# Tuning a minibinder against a gammaproteobacterial toxin

The edge of a β-sheet poses a mixed chemical problem: its exposed backbone needs hydrogen-bond partners, while neighbouring aromatic side chains need shelter from water. A helical binder must supply both largely through side chains. Here a 63-residue minibinder meets such a surface on a toxin, or toxin domain, from Gammaproteobacteria. All structures and outcomes are computed, with each predicted complex judged at its interface, and nothing is measured.

Target: MEGDGNDQLIAASFSKFSLLNGNTGNDIIILGGYQNHFKGGNGIDSFLINNNVIDCYIDDISQEDNIVLGDIDWNKLWFERSGYDLKISHIRFPQNTGEQATFEHIGSTTFTDYFNGNQAKIVYRND

Starting binder: PSPLTPKDLVILAKDALANKNRPLAAVLNKYVKNDPELLEEVVKQLPEEDREEFREIIKEFQQ

Each mutant is built on the best design so far, the template, and compared with it. Residues numbered up to 63 are the binder's, and all higher numbers are the target's.

## The target's last strand and tail

The first mutant is D15N/P23R. In helix 1, Asp15 touches Lys121 and hydrogen-bonds to the Ile122 backbone; in helix 2, Pro23 rests on Trp74 and Tyr124. The mutant ranks better and becomes the template. Asn15 adds hydrogen bonds to Tyr114 and the Ala120 backbone, while Arg23 keeps the aromatic contacts and forms a salt bridge with Asp127. An amide can both donate and accept hydrogen bonds, and arginine pairs a greasy stem with a charged tip, so either could help.

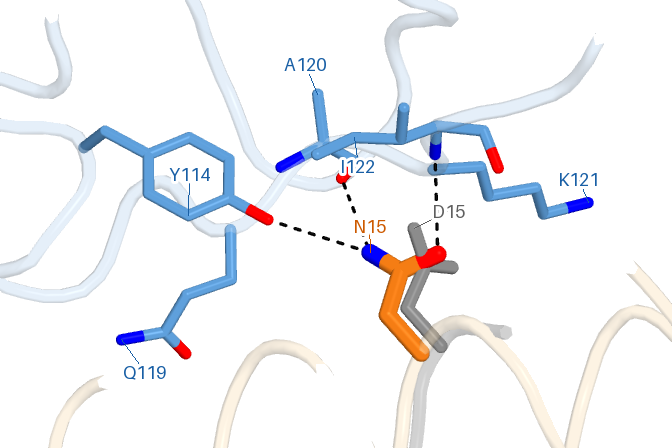
D15N beside Tyr114, Ala120, Lys121 and Ile122, with the old side chain gray, the new one orange and target residues blue. These views use one predicted model apiece and draw its polar contacts as dashes; the description keeps to bonds found in a majority of the models.

N21S/D50Y changes a loop asparagine bonded to the Ile122 backbone and a helix 4 aspartate with no lasting target contact. The modelled interface improves, and both mutations are carried forward. Ser21 hydrogen-bonds to Asp127, while Tyr50 stays off the target. Serine is the likelier contributor, though the two are not separated.

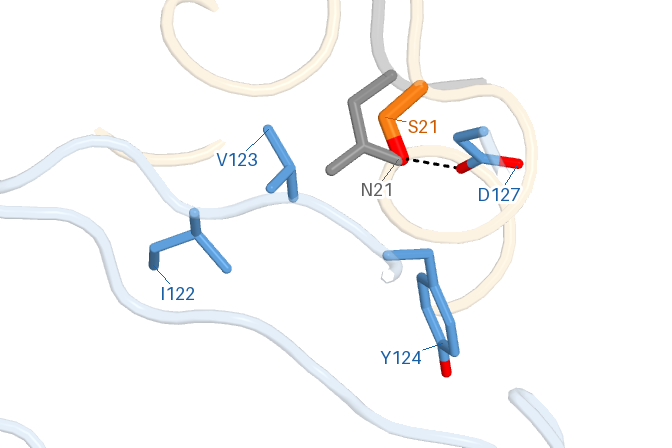
N21S near Ile122, Tyr124 and Asp127.

I11Y/R23Q replaces Ile11, which touches Gln119, and the salt-bridging Arg23. This mutant scores below the template. Tyr11 bonds to the backbone of Gln119 and Ala120, and Gln23 to that of Asn126, but the salt bridge goes, as do Asn15's bonds to Tyr114 and Ala120. The new bonds apparently fail to repay those losses.

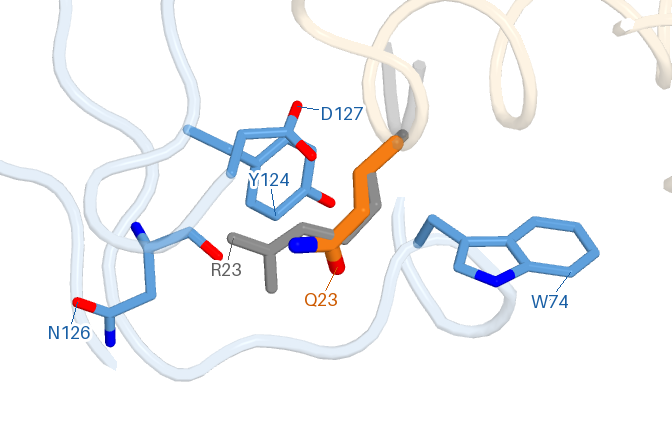
R23Q among Trp74, Tyr124, Asn126 and Asp127.

R23D/Y31M reverses the charge facing Asp127 and removes Tyr31's hydrogen bond to the Phe79 backbone. It ranks worse. Asp23 still meets both aromatic rings and Met31 leans on Phe79, but an acid near Asp127 probably turns attraction into repulsion.

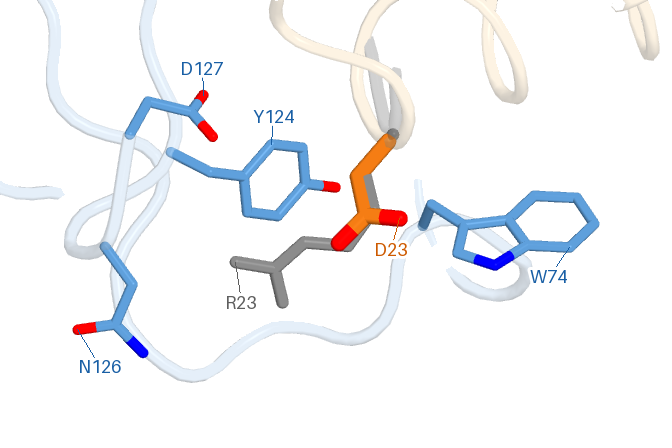
R23D with Trp74, Tyr124 and Asp127.

## Helix 4 and the end of helix 1

I57V trims a helix 4 residue that makes no consistent contact with the target. The ranking is essentially unchanged, and the template stays. Val57 is equally remote, so the missing carbon probably matters little.

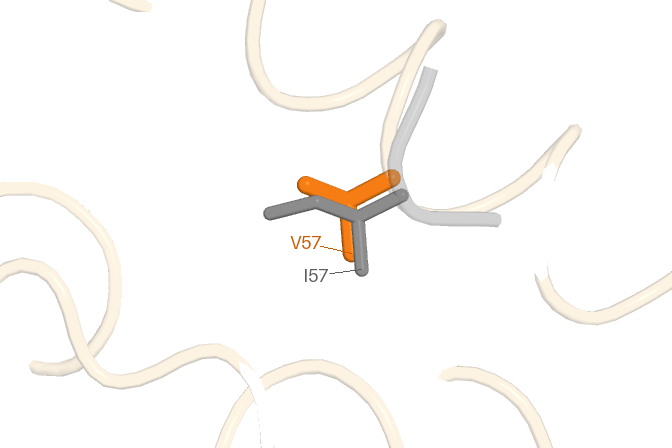
I57V, with no target residue near enough to draw.

N19V alters a helix 1 residue lying against Lys121 and Val123. It is predicted to boost binding and joins the template. Val19 keeps both neighbours, Ile11 gains Tyr114 and Leu24 gains Tyr124, although Asn15 loses its bonds to Tyr114 and Ala120. A compact hydrocarbon likely suits valine and the lysine stem better than an amide does.

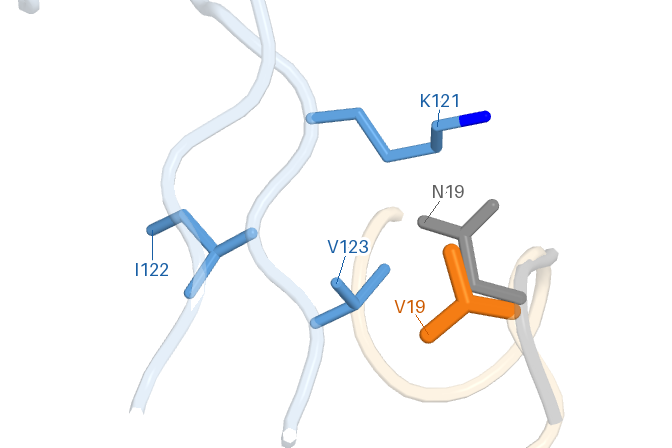
N19V beside Lys121 and Val123.

## The first two helices and their connecting loop

In D8N/L24A, Asp8 gives up a salt bridge to Arg81 and contact with Phe115, while Leu24 is cut back from Ile122 and Tyr124. The modelled interface deteriorates sharply. Neither replacement holds on to the target, and the binder shifts. Either the lost charge pair or the lost hydrophobic bulk could be responsible.

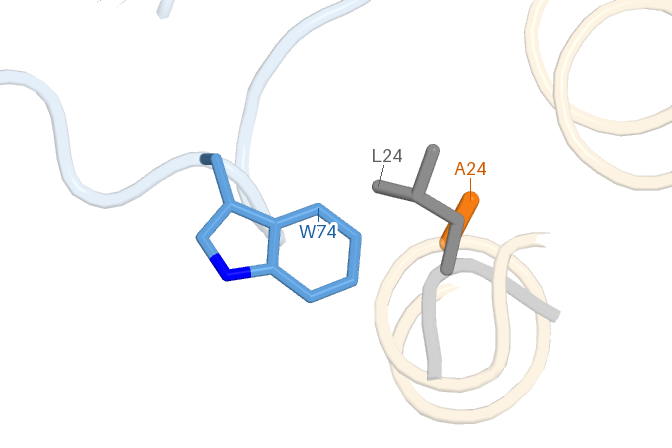
L24A near Trp74, with the old binder overlaid on the new pose.

L12T/S21N changes Leu12, seated on Phe79 and Tyr114, and Ser21, bonded to Asp127. It ranks far worse. Thr12 reaches only Phe79, and Asn21 bonds to the Ile122 backbone while Asn15 loses its hold there. Poorer aromatic cover and competition between the asparagines are both plausible causes.

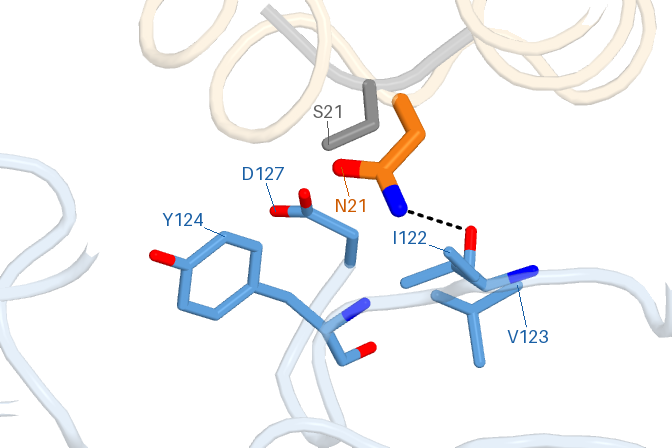
S21N alongside Ile122, Val123, Tyr124 and Asp127.

L24F puts a ring where leucine touches Ile122 and Tyr124. The mutant scores below the template. Phe24 keeps Ile122 but trades Tyr124 for Phe79, and Ile11 loses Tyr114. Shape seems to matter here as well as hydrophobicity.

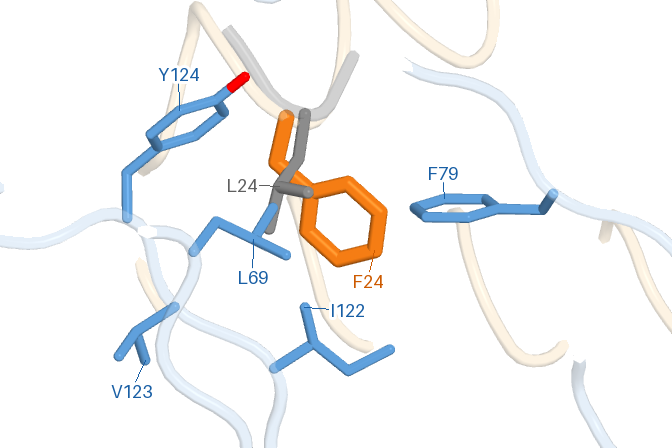
L24F among Phe79, Ile122 and Tyr124.

S21K offers Asp127 a positive charge in place of serine's hydroxyl. It is predicted to diminish binding greatly. Lys21 bonds to the Asp127 backbone without forming a salt bridge, and Arg23 loses a bond it makes in the template to the Arg125 backbone. The long chain may crowd its neighbour.

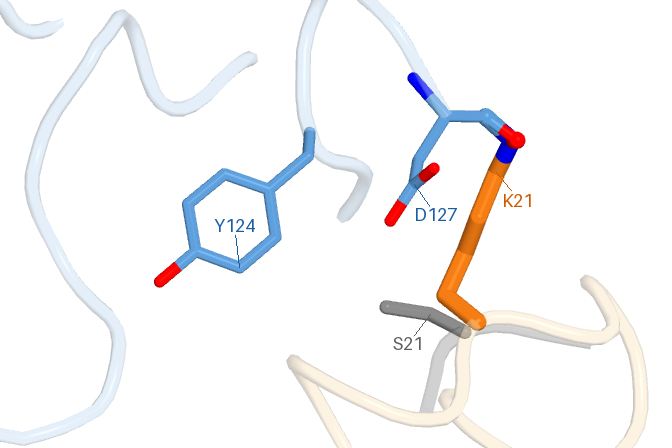
S21K near Tyr124 and Asp127.

N15L/L24M replaces the amide bonded to the Ile122 backbone and the leucine against Ile122 and Tyr124. This mutant ranks far worse. Leu15 touches only Gln119, and Met24 exchanges Tyr124 for Phe79. Leucine's side chain cannot hydrogen-bond to the strand edge, a likely cost, though methionine may share the blame.

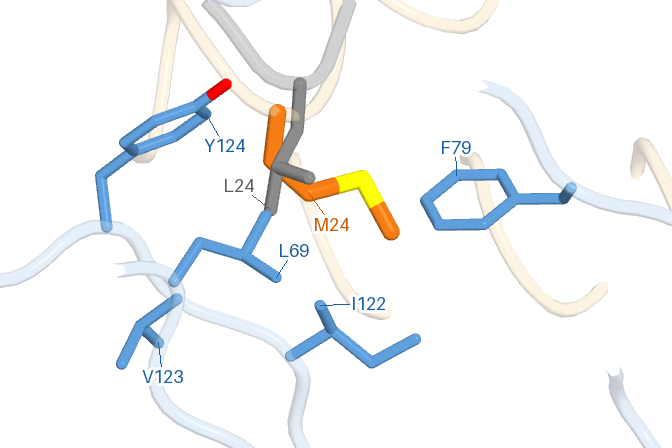
L24M with Phe79, Ile122 and Tyr124.

## The aromatic surface and the binder's N-terminus

L12R/R23E puts a charge at Leu12's seat on Phe79 and Tyr114, and reverses the one paired with Asp127. The modelled interface deteriorates severely. The binder docks another way, with Arg12 at Trp74, Asn75 and Asp127, and Glu23 off the target. Both charges probably clash with their original surroundings.

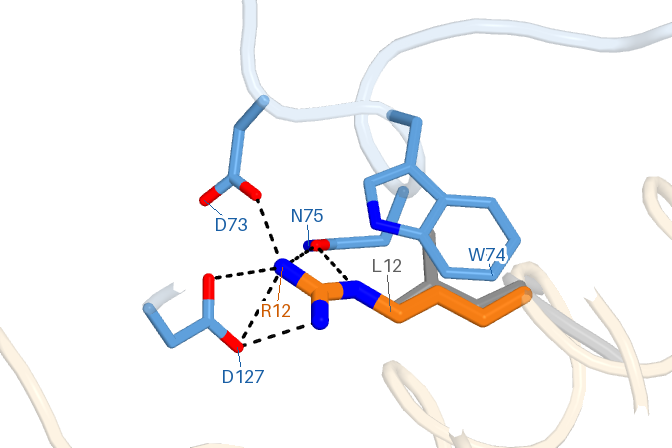
L12R near Trp74, Asn75 and Asp127, with the old binder overlaid on the new pose.

I11L/V19L reshapes Ile11, on Tyr114 and Gln119, and Val19, on Lys121 and Val123. It ranks worse. Leu11 swaps Tyr114 for Phe115, Leu19 loses Lys121, and Leu12 also leaves Tyr114. The β-branched originals may simply fit more closely.

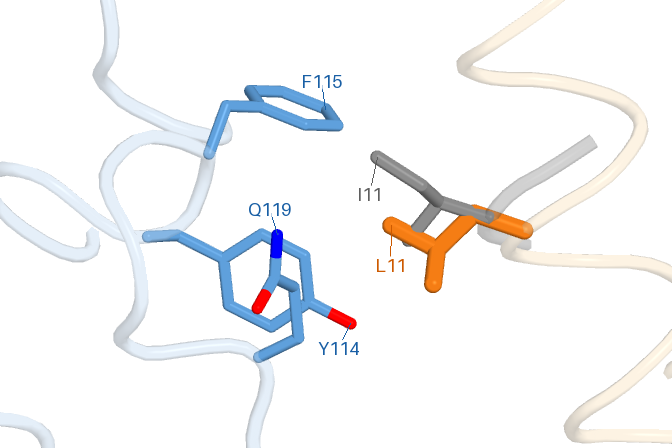
I11L beside Tyr114, Phe115 and Gln119.

P1F/L4Q alters Pro1, which touches Glu80, and Leu4, which covers Phe79, Glu80 and Phe115. The mutant scores far below the template. The binder settles in another orientation, with Phe1 at Trp74 and Tyr124 and Gln4 disengaged. Losing the leucine anchor could explain this, as could the new ring finding a competing site.

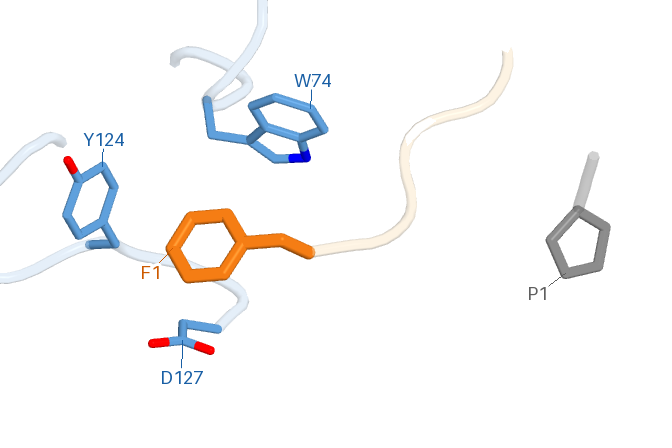
P1F near Trp74 and Tyr124, with the old binder overlaid on the new pose.

## Along helix 2 and the preceding turn

Y31M, now alone, removes tyrosine's bond to the Phe79 backbone. It ranks about level, and the template stays. Met31 lies against Trp78 and Phe79, perhaps making up for the bond. This points to R23D as the cost in R23D/Y31M, although the template has since changed.

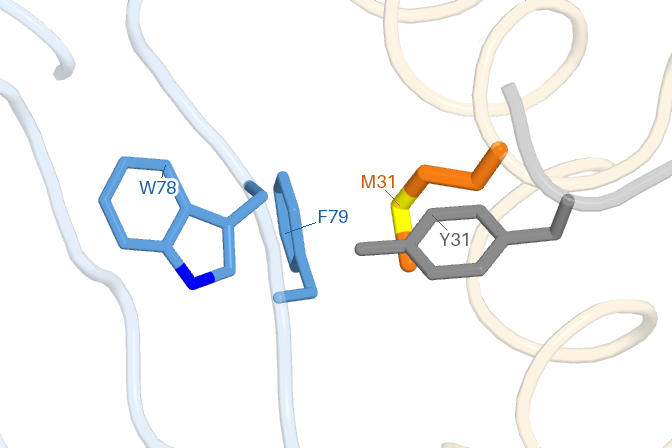
Y31M beside Trp78 and Phe79.

S21R replaces the serine bonded to Asp127 with arginine. The mutant ranks far worse. Like lysine, Arg21 reaches the Asp127 backbone without a salt bridge, and Arg23 loses its bond to Arg125. This loop position appears to favor a small residue.

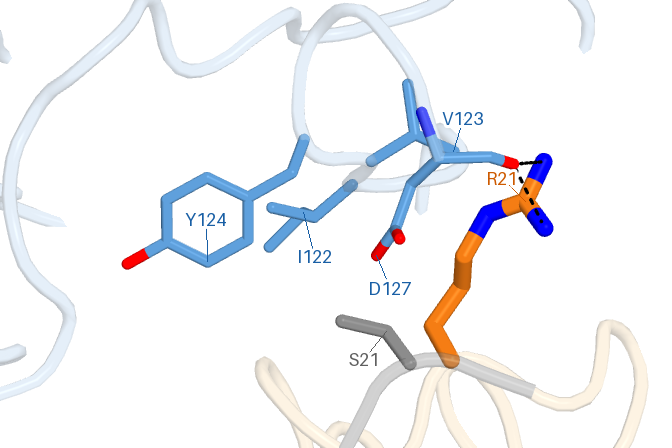
S21R near Val123, Tyr124 and Asp127.

V19N/R23P restores two starting residues, replacing the valine on Lys121 and Val123 and the arginine spanning Trp74, Tyr124, Arg125 and Asp127. It is predicted to diminish binding substantially. Asn19 retains only Lys121, and Pro23 only Tyr124. Asn15 regains its bonds to Tyr114 and Ala120, apparently too little to offset the lost packing and salt bridge.

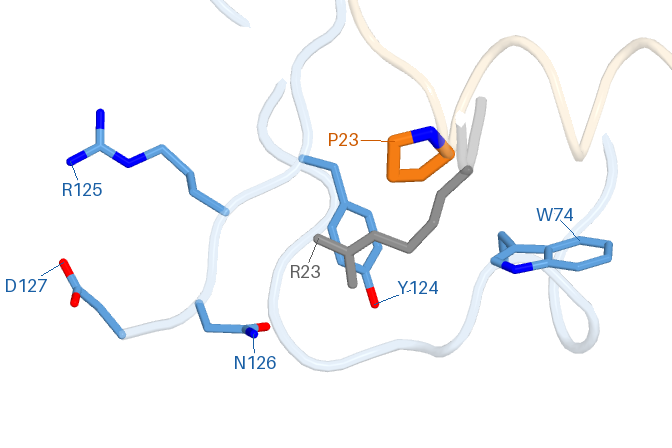
R23P among Trp74, Tyr124, Arg125 and Asp127.

## What this target asks of a binder

The best design carries D15N/N19V/N21S/P23R/D50Y. It ranks far better than the start, and its interface is predicted with confidence.

Final binder: PSPLTPKDLVILAKNALAVKSRRLAAVLNKYVKNDPELLEEVVKQLPEEYREEFREIIKEFQQ

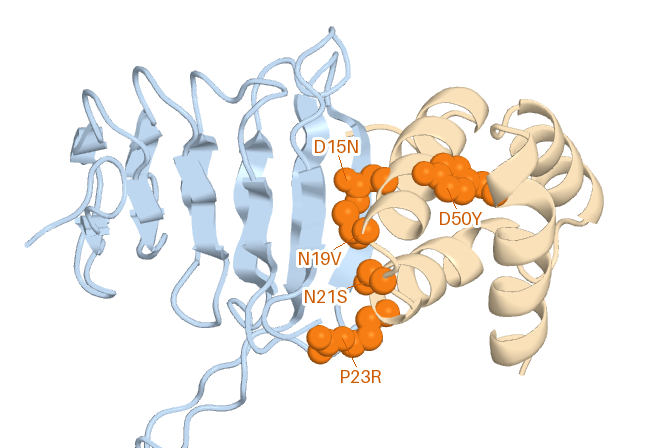
The final complex, with the target pale blue, the binder pale orange and changed side chains as orange spheres.

The predictions favor well-fitted aliphatic residues over the target's hydrophobic surface: Leu4 and Leu12 at Phe79, Ile11 at Tyr114, Val19 at Lys121 and Val123, and Leu24 at Ile122 and Tyr124. Around these, they favor an acid at position 8 for Arg81, an amide at 15 for the Ile122 backbone, a small hydroxyl at 21 for Asp127, and arginine at 23 to cover Trp74 and Tyr124 while pairing with Asp127. Position 31 accepts tyrosine or methionine, and 57 tolerates valine.

They disfavor long basic side chains at 21 and an aromatic ring at 24. Acids at 23, polar residues at 4 or 12, and leucine at 15 also look best avoided. These warnings, like most of the preferences, rest on paired mutations; the evidence is cleanest at positions 19, 21 and 24.